Student: An arginine on a loop, flanked by valine and isoleucine, marks this site on the DUF6881 domain-containing protein from Archangiaceae.

The target sequence is: MRYSAVRWLHPGQDFPVLLLSEHDDAGWEQRKVDVYRDGRVGFADAQEAHETQLACVRIPGLDDVAKEMAFDPTVLTREEFEHHWARRKSGGTDYWKSVLRSHGRTPGP

The starting antibody Fv is: VH: QVQLVQSGAEVKKPGASVKVSCKAFGYDFTYSIIHWVRQAPGQGLEWVGWIDAAYGDTRYAQKFQGRVTMTRDTSISTAYMELSRLRSDDTAVYYCARLLVLDPSRELDYWGQGTMVTVSS VL: DIQMTQSPSSVSASVGDRVTIACQASQSIKLYLNWYQQRPGKAPQLLIYKASVLESGVPSRFSGSGSGTDFTLTINSLQPEDFATYYCQQFYRTTATFGGGTKLEIK

A model of the two together, with the target as the first chain:
């Protein structure tokens, strides 16, 4: 299992700005939390989906993606991801705005 | 700037095959899924299938299963769609369109200019 | 494959009119419905995604609504550039499907 936080640097208001993901070793996404600028979240796993869904393809390695695609990946520990996953149903709260700030994303209204 | 540029128009006889190309510019091709969509003259849009650029995984509409093959060459950022055993009702404009793999909204944000394929005896 | 039924197939309307276009899925697609505009001789362009979110640069006279199986595109106060064909499209799981299209013509 691999865990990542990807900042998505885009000018839009209605796309996620922070992508939190768990992938297996083959690159299949197992769980995700998508965080919007206002602290709303979408989340998904094999059993449930709210405001997002799991990728339908394997995710390639993130090492080279940041420069050309406006994505800025970092590694998460399993413990960090589990902490976020446990709070997936509390979108729009101060928790998620704090998570955005910890990743250098200024929360929006 | 993101652009998809397709190969030129084709004229084919029934029973032949056609291979249309779609070259990507302005982004990392391997972080996309390329959809193929066709439109017969005066008709609506019809989804043919998709290929993921990184691994070459595919999904085809049931109607085209067994006649379509989608491939890619990552070294030249190009996707291909090959349709075999052509019939006159395969006459259409064939579009490629991009989906970013990391974009959870699943929109087709950039489209190629289209390739006219004419099948006539 | 999920079937998408779009109605009406054509609409005749005047500049300034309000037009509503419907799209129905054969099974629930939740919010995974996109709307595209296609002008004659051009490739389609993304208009709305996730049922109701306008693509960047799309005028606010366009709106989308619905979830599950029933979806609507509304154009308020039609402009001359809005006379085009509109398609709904689902991409819920691993396959995509387009509606039959709605041609919007000037009266």
């Amino acid at each position: 299992m691999r865990y990542s936080a990807v900042r998505w640097l885009h000018p839009g208001q209605d796309f996620p700005v922070l992508l939190l993901s768990e992938h297996d070793d083959a690159g299949w996404e197992q769980r995700k939390v998508d965080v919007y600028r206002d602290g709303r979240v979408g989340f998904a796993d094999a059993q449930e989906a709210h405001e997002t869904q799991l990728a339908c393809v394997r995710i390639p390695g993130l090492d080279d993606v940041a420069k050309e695609m406006a994505f800025d990946p970092t590694v998460l520990t399993r413990e960090e991801f589990e902490h976020h996953w446990a709070r997936r149903k509390s979108g729009g709260t101060d928790y998620w705005k704090s998570v955005l700030r910890s990743h250098g994303r200024t929360p929006g209204p | 700037q993101v652009q998809l540029v397709q190969s030129g128009a084709e004229v084919k006889k029934p029973g032949a095959s056609v291979k249309v190309s779609c070259k990507a510019f302005g982004y990392d091709f391997t972080y996309s899924i390329i959809h193929w969509v066709r439109q017969a003259p005066g008709q609506g849009l019809e989804w043919v299938g998709w290929i993921d650029a990184a691994y070459g995984d595919t999904r085809y509409a049931q109607k085209f299963q067994g006649r379509v093959t989608m491939t890619r060459d990552t070294s030249i950022s190009t996707a291909y769609m090959e349709l075999s055993r052509l019939r006159s009702d395969d006459t259409a404009v064939y579009y490629c369109a991009r989906l970013l793999v990391l974009d959870p909204s699943r929109e087709l944000d950039y489209w190629g200019q289209g390739t006219m394929v004419t099948v006539s005896s | 494959d999920i079937q998408m039924t779009q109605s009406p197939s054509s609409v005749s309307a005047s500049v300034g009119d309000r037009v509503t276009i419907a799209c129905q899925a054969s099974q629930s697609i939740k919010l995974y419905l996109n709307w595209y505009q296609q002008r004659p001789g051009k490739a389609p362009q993304l208009l709305i995604y996730k049922a109701s979110v306008l693509e960047s640069g799309v005028p606010s006279r366009f709106s989308g609504s619905g979830s599950g199986t029933d979806f609507t595109l509304t154009i308020n106060s039609l402009q001359p550039e809005d006379f085009a064909t509109y398609y709904c499209q689902q991409f819920y799981r691993t396959t995509a499907t387009f509606g039959g299209g709605t041609k919007l013509e000037i009266k």

How should I read the comparisons?

Tutor: Every structure and binding outcome here is a computed prediction, with nothing measured experimentally. H: and L: mark the binder's heavy and light chains, and target residues have no prefix. Numbering runs sequentially along each chain.

Student: H:Tyr31, in CDR-H1, touches Pro60, Val65 and Met69 and hydrogen-bonds to the Gly61 backbone. Does H:Y31L improve affinity?

Tutor: Yes, predicted affinity improves greatly, making this the current lead. Leucine gives up that hydrogen bond and settles against Val65, Glu68 and Phe71. H:Asp28 gains contact with Glu68 and H:Val101 with Ile59, while H:Ala54 leaves Pro60. A smaller nonpolar side chain probably lets the loop seat better against this hydrophobic patch.

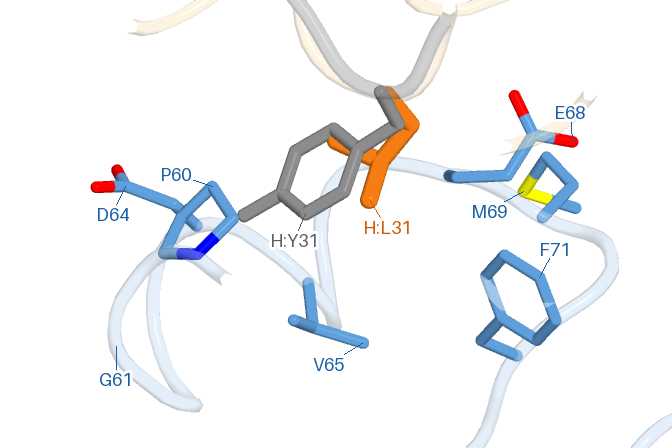
H:Y31L near Pro60, Val65, Glu68 and Phe71, with the old side chain gray, the new one orange and target residues blue. Only one of the repeated predictions is pictured each time, with dashes for its possible hydrogen bonds; only those that persist from model to model count as bonds in the text.

Student: H:Asp103, in CDR-H3, rests against Trp8. Is H:D103N predicted to be the better binder?

Tutor: No, it is predicted to be comparable, so aspartate stays. Asparagine is similar in shape and still meets Trp8, suggesting that the negative charge matters little.

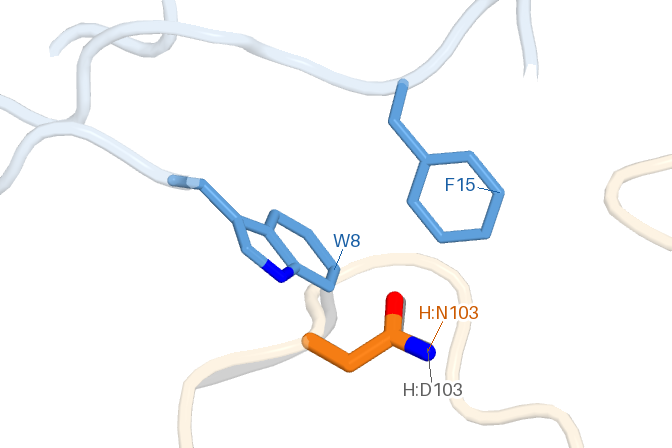
H:D103N beside Trp8 and Phe15.

Student: At that same contact with Trp8, does H:D103S hold the target more firmly than the current lead does?

Tutor: No, less firmly in the prediction. Serine only grazes Trp8. Since asparagine is tolerated, this position seems to need enough length to reach the ring.

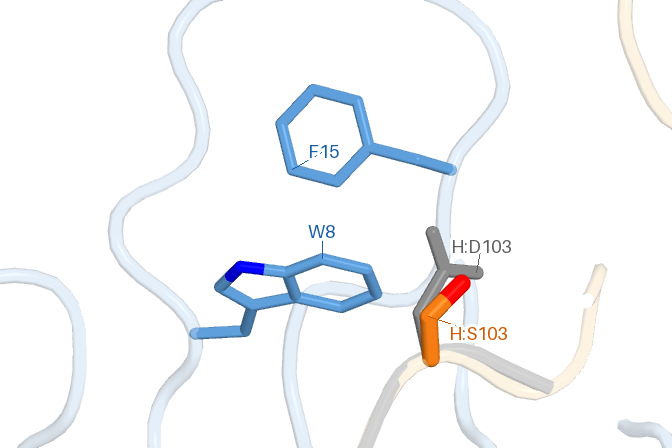
H:D103S beside Trp8 and Phe15.

Student: H:Asp52, in CDR-H2, lies against Val57. If H:D52I were built, would it beat the current lead?

Tutor: Probably not; it is expected to fall far short. The complex cannot be placed reliably, so contacts offer no explanation. Isoleucine looks like a natural partner for valine, but its bulk or lack of polarity may disturb this loop.

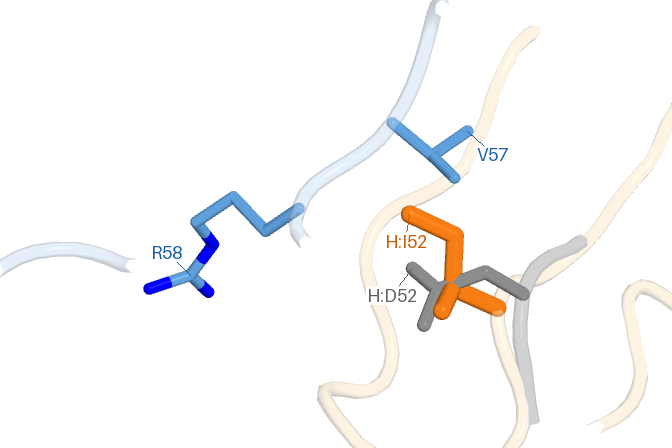
H:D52I with Val57 and Arg58.

Student: H:Trp50 also touches Val57, and L:Lys50, in CDR-L2, hydrogen-bonds to Tyr36. What's the likely effect of H:W50I + L:K50H?

Tutor: Likely a large loss in binding, with no dependable arrangement predicted. Isoleucine lacks tryptophan's broad face and histidine lacks lysine's reach, but this round cannot separate their effects.

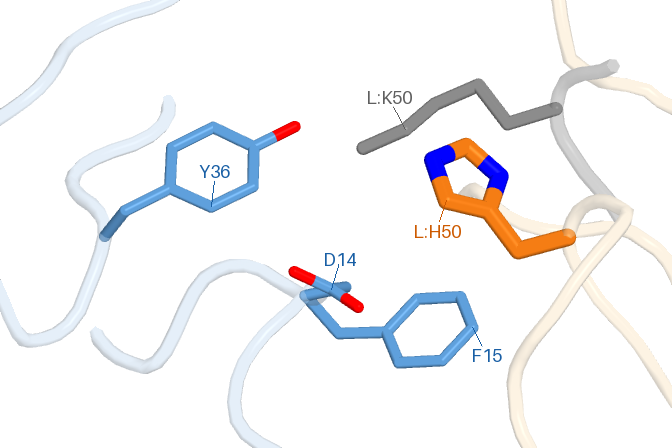
L:K50H with Asp14, Phe15 and Tyr36.

Student: The framework residue L:Tyr49 leans on Phe15, next to L:Lys50 and its bond to Tyr36. Does L:Y49F + L:K50T improve affinity?

Tutor: No, predicted affinity drops sharply. Phenylalanine contacts Phe15 and Asp14, and H:Trp50 picks up Cys56, but threonine finds no lasting partner. Losing the Tyr36 bond is a plausible cause, though neither change is tested alone.

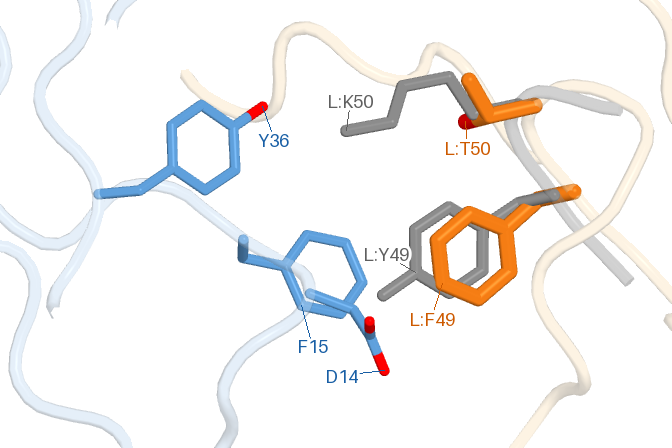
L:Y49F + L:K50T with Asp14, Phe15 and Tyr36.

Student: In the current lead, H:Leu102 of CDR-H3 nestles among Leu19, Ile59 and Phe71. Is H:L102K predicted to bind better?

Tutor: No, far worse. Lysine reaches Val6, Leu19 and Phe71 but loses Ile59. Placing a charge among these nonpolar residues probably costs more than is recovered by new contacts from H:Trp50 to Cys56 and H:Asp103 to Phe15.

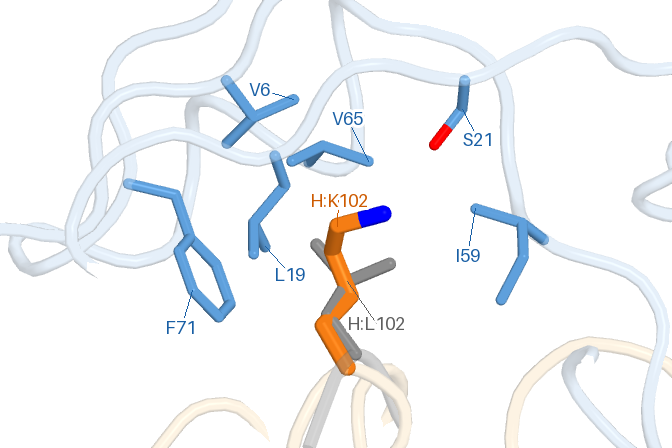
H:L102K among Val6, Leu19, Ile59 and Phe71.

Student: H:Arg106, also in CDR-H3, lies along Gln53 and Cys56, hydrogen-bonding to Gln53 and the Leu54 backbone. Does H:R106N leave the target more firmly bound?

Tutor: No, much less firmly, as modelled. Asparagine scarcely reaches Gln53. The H:Pro104 backbone gains a bond to Gln53, but that proline loses Trp8, and H:Val101 loses Ile59. Arginine's length and hydrogen-bond donors apparently help anchor the whole loop.

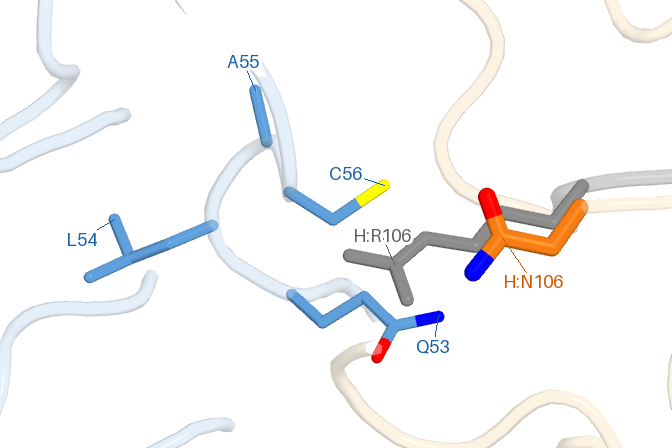
H:R106N beside Gln53, Leu54 and Cys56.

Student: H:Tyr55, in CDR-H2, covers Arg58 and Pro60. Would an H:Y55V variant beat the current lead?

Tutor: Probably not; it is predicted to fall well short, by a large margin. No trustworthy pose emerges, so I can only infer that valine is too short to replace the ring.

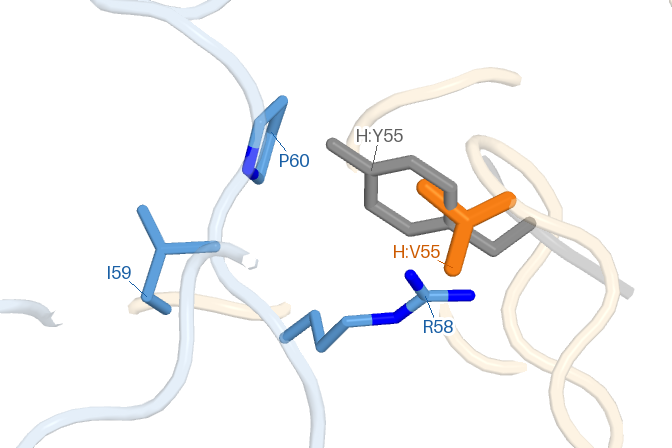
H:Y55V with Arg58, Ile59 and Pro60.

Student: What's the likely effect of H:Y55Q, replacing that same ring over Arg58 and Pro60?

Tutor: A large loss in predicted binding. Glutamine keeps Arg58 but loses Pro60. Aromatic rings stack well against proline, and both substitutions remove that possibility, which may explain their shared outcome.

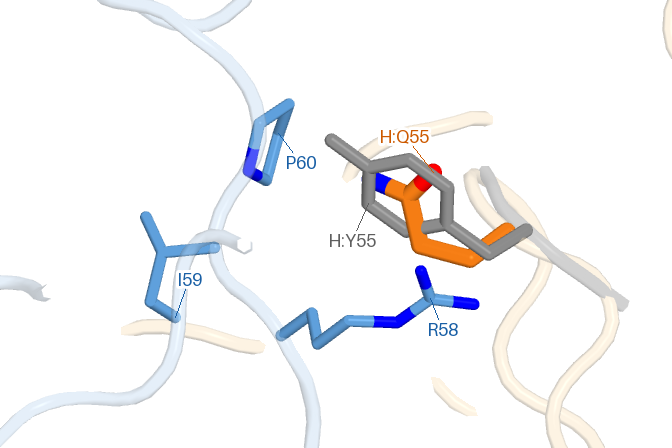
H:Y55Q with Arg58, Ile59 and Pro60.

Student: Nearby, H:Asp57 forms a salt bridge with Arg58. Does H:D57Y improve affinity?

Tutor: No, computed affinity falls steeply, and the binding geometry is uncertain. Tyrosine removes the charge that pairs with Arg58 and adds bulk, either of which could hurt.

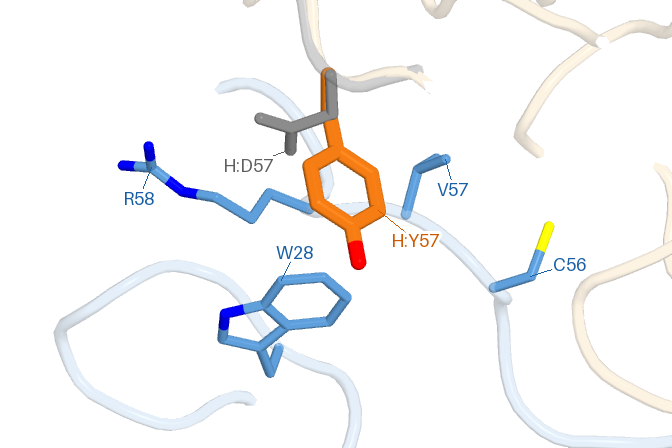
H:D57Y near Trp28, Val57 and Arg58.

Student: Is H:D57Q, at the same salt bridge, predicted to be the better binder?

Tutor: No, it is predicted worse than the current lead, though less severely than tyrosine. Glutamine touches Trp28 instead of pairing with Arg58. Both neutral replacements lose ground, which suggests that the charge matters here.

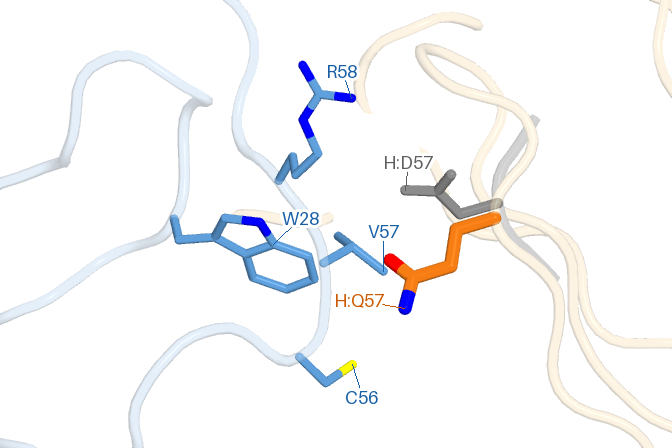
H:D57Q near Trp28, Val57 and Arg58.

Student: H:Asp28, in CDR-H1, touches Lys67 and Glu68, and its backbone hydrogen-bonds to Glu68. Does H:D28T hold the target more firmly?

Tutor: Yes, more firmly in the prediction, and it joins H:Y31L in the current lead. Threonine keeps the backbone bond and adds hydrogen bonds to the Glu68 side chain and the backbones of Lys67 and Glu68. The gain probably comes from supplying a hydroxyl donor while removing a negative charge beside glutamate.

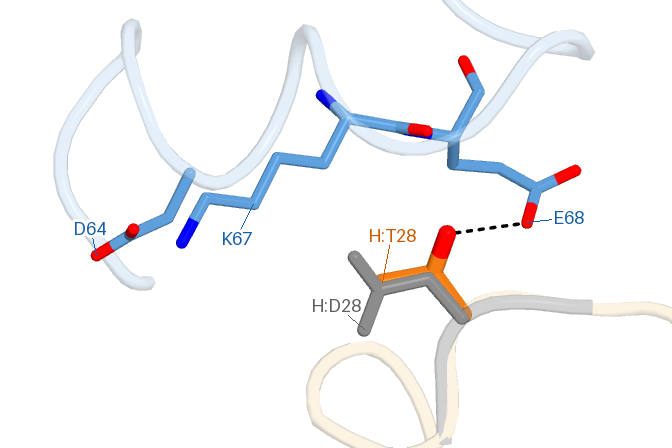
H:D28T beside Asp64, Lys67 and Glu68.

Student: H:Asp103 meets Trp8, while H:Arg106 engages Gln53, Leu54 and Cys56. Would H:D103R + H:R106K beat the current lead?

Tutor: Probably not; its expected binding is far weaker. The new arginine touches Trp8 and Phe15. Lysine still contacts Gln53 and bonds to the Leu54 backbone, but loses Cys56 and the Gln53 hydrogen bond. Positive charge alone may be insufficient at H:106, although either change could be responsible.

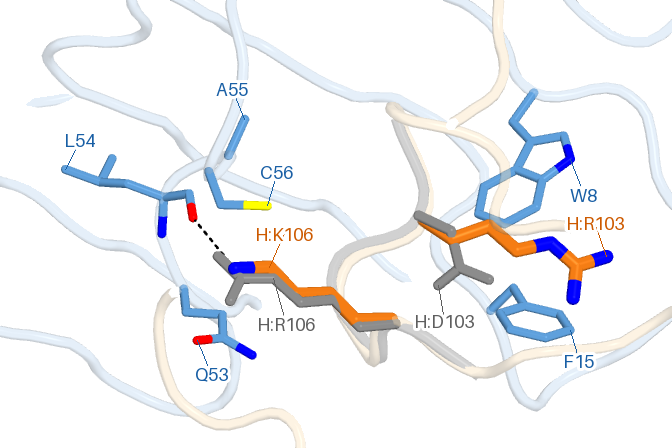
H:D103R + H:R106K with Trp8, Phe15, Gln53, Leu54 and Cys56.

Student: H:Asp52 sits against Val57, and L:Val53, in CDR-L2, against Asp14. What's the likely effect of H:D52T + L:V53S?

Tutor: A gain in predicted binding, so both enter the current lead. Threonine keeps the Val57 contact, and serine adds a hydrogen bond to Asp14. Elsewhere, H:Leu31 reaches Asp64, H:Ala54 regains Pro60 and H:Tyr55 bonds to the Ile59 backbone, while H:Thr28 loses its bond to Lys67.

A hydroxyl plausibly suits Asp14 better than valine does. Threonine, smaller and more polar than isoleucine, may fit where that residue does not. Neither change can be credited separately.

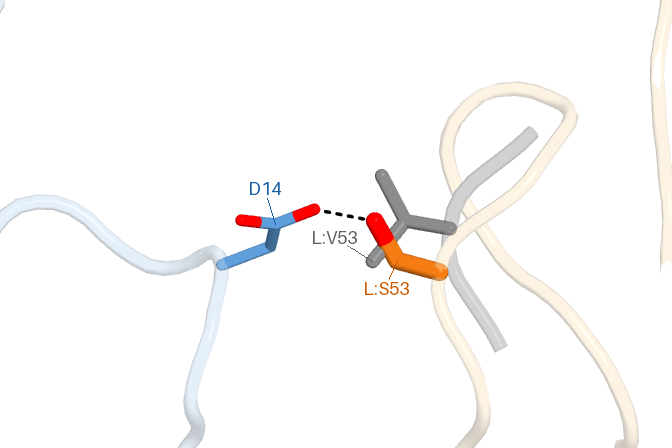
L:V53S beside Asp14.

Student: Which design comes out best overall?

Tutor: The one carrying H:D28T + H:Y31L + H:D52T + L:V53S. It is predicted to bind far better than the start, with a confidently modelled interface.

Its sequence is: VH: QVQLVQSGAEVKKPGASVKVSCKAFGYTFTLSIIHWVRQAPGQGLEWVGWITAAYGDTRYAQKFQGRVTMTRDTSISTAYMELSRLRSDDTAVYYCARLLVLDPSRELDYWGQGTMVTVSS VL: DIQMTQSPSSVSASVGDRVTIACQASQSIKLYLNWYQQRPGKAPQLLIYKASSLESGVPSRFSGSGSGTDFTLTINSLQPEDFATYYCQQFYRTTATFGGGTKLEIK

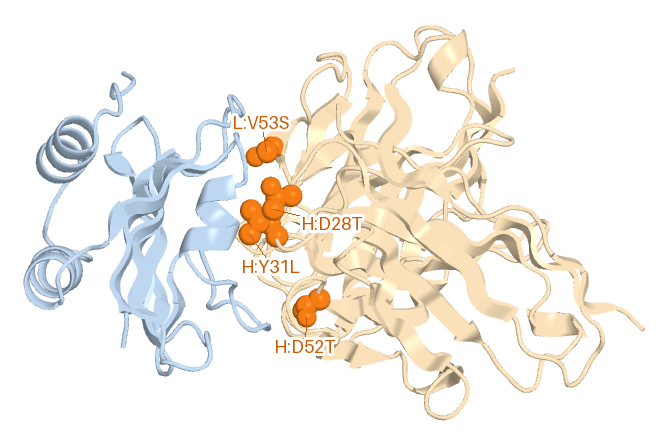
The whole final complex, with the target pale blue, the binder pale orange and side chains that differ from the start as orange spheres.

Student: What does this target want from a binder?

Tutor: The predictions favor nonpolar side chains against the patch formed by Ile59, Val65 and Phe71, with leucine at both H:31 and H:102. Along the neighboring target loop, they favor an aromatic ring at H:55 over Pro60, a negative charge at H:57 for Arg58, and arginine at H:106 reaching Gln53, Leu54 and Cys56. At H:103, either aspartate or asparagine reaches Trp8.

Near the target's acidic residues, small hydroxyl side chains look useful: threonine at H:28 for Glu68, and serine at L:53 for Asp14. The support for that serine comes only from paired changes, as does the support for threonine at H:52 and for keeping H:Trp50 on Val57 and L:Lys50 on Tyr36.

The predictions argue against putting a charge at H:102, shortening H:103 or H:106, removing the ring at H:55, neutralizing H:57, or placing isoleucine at H:52 simply because its partner is hydrophobic.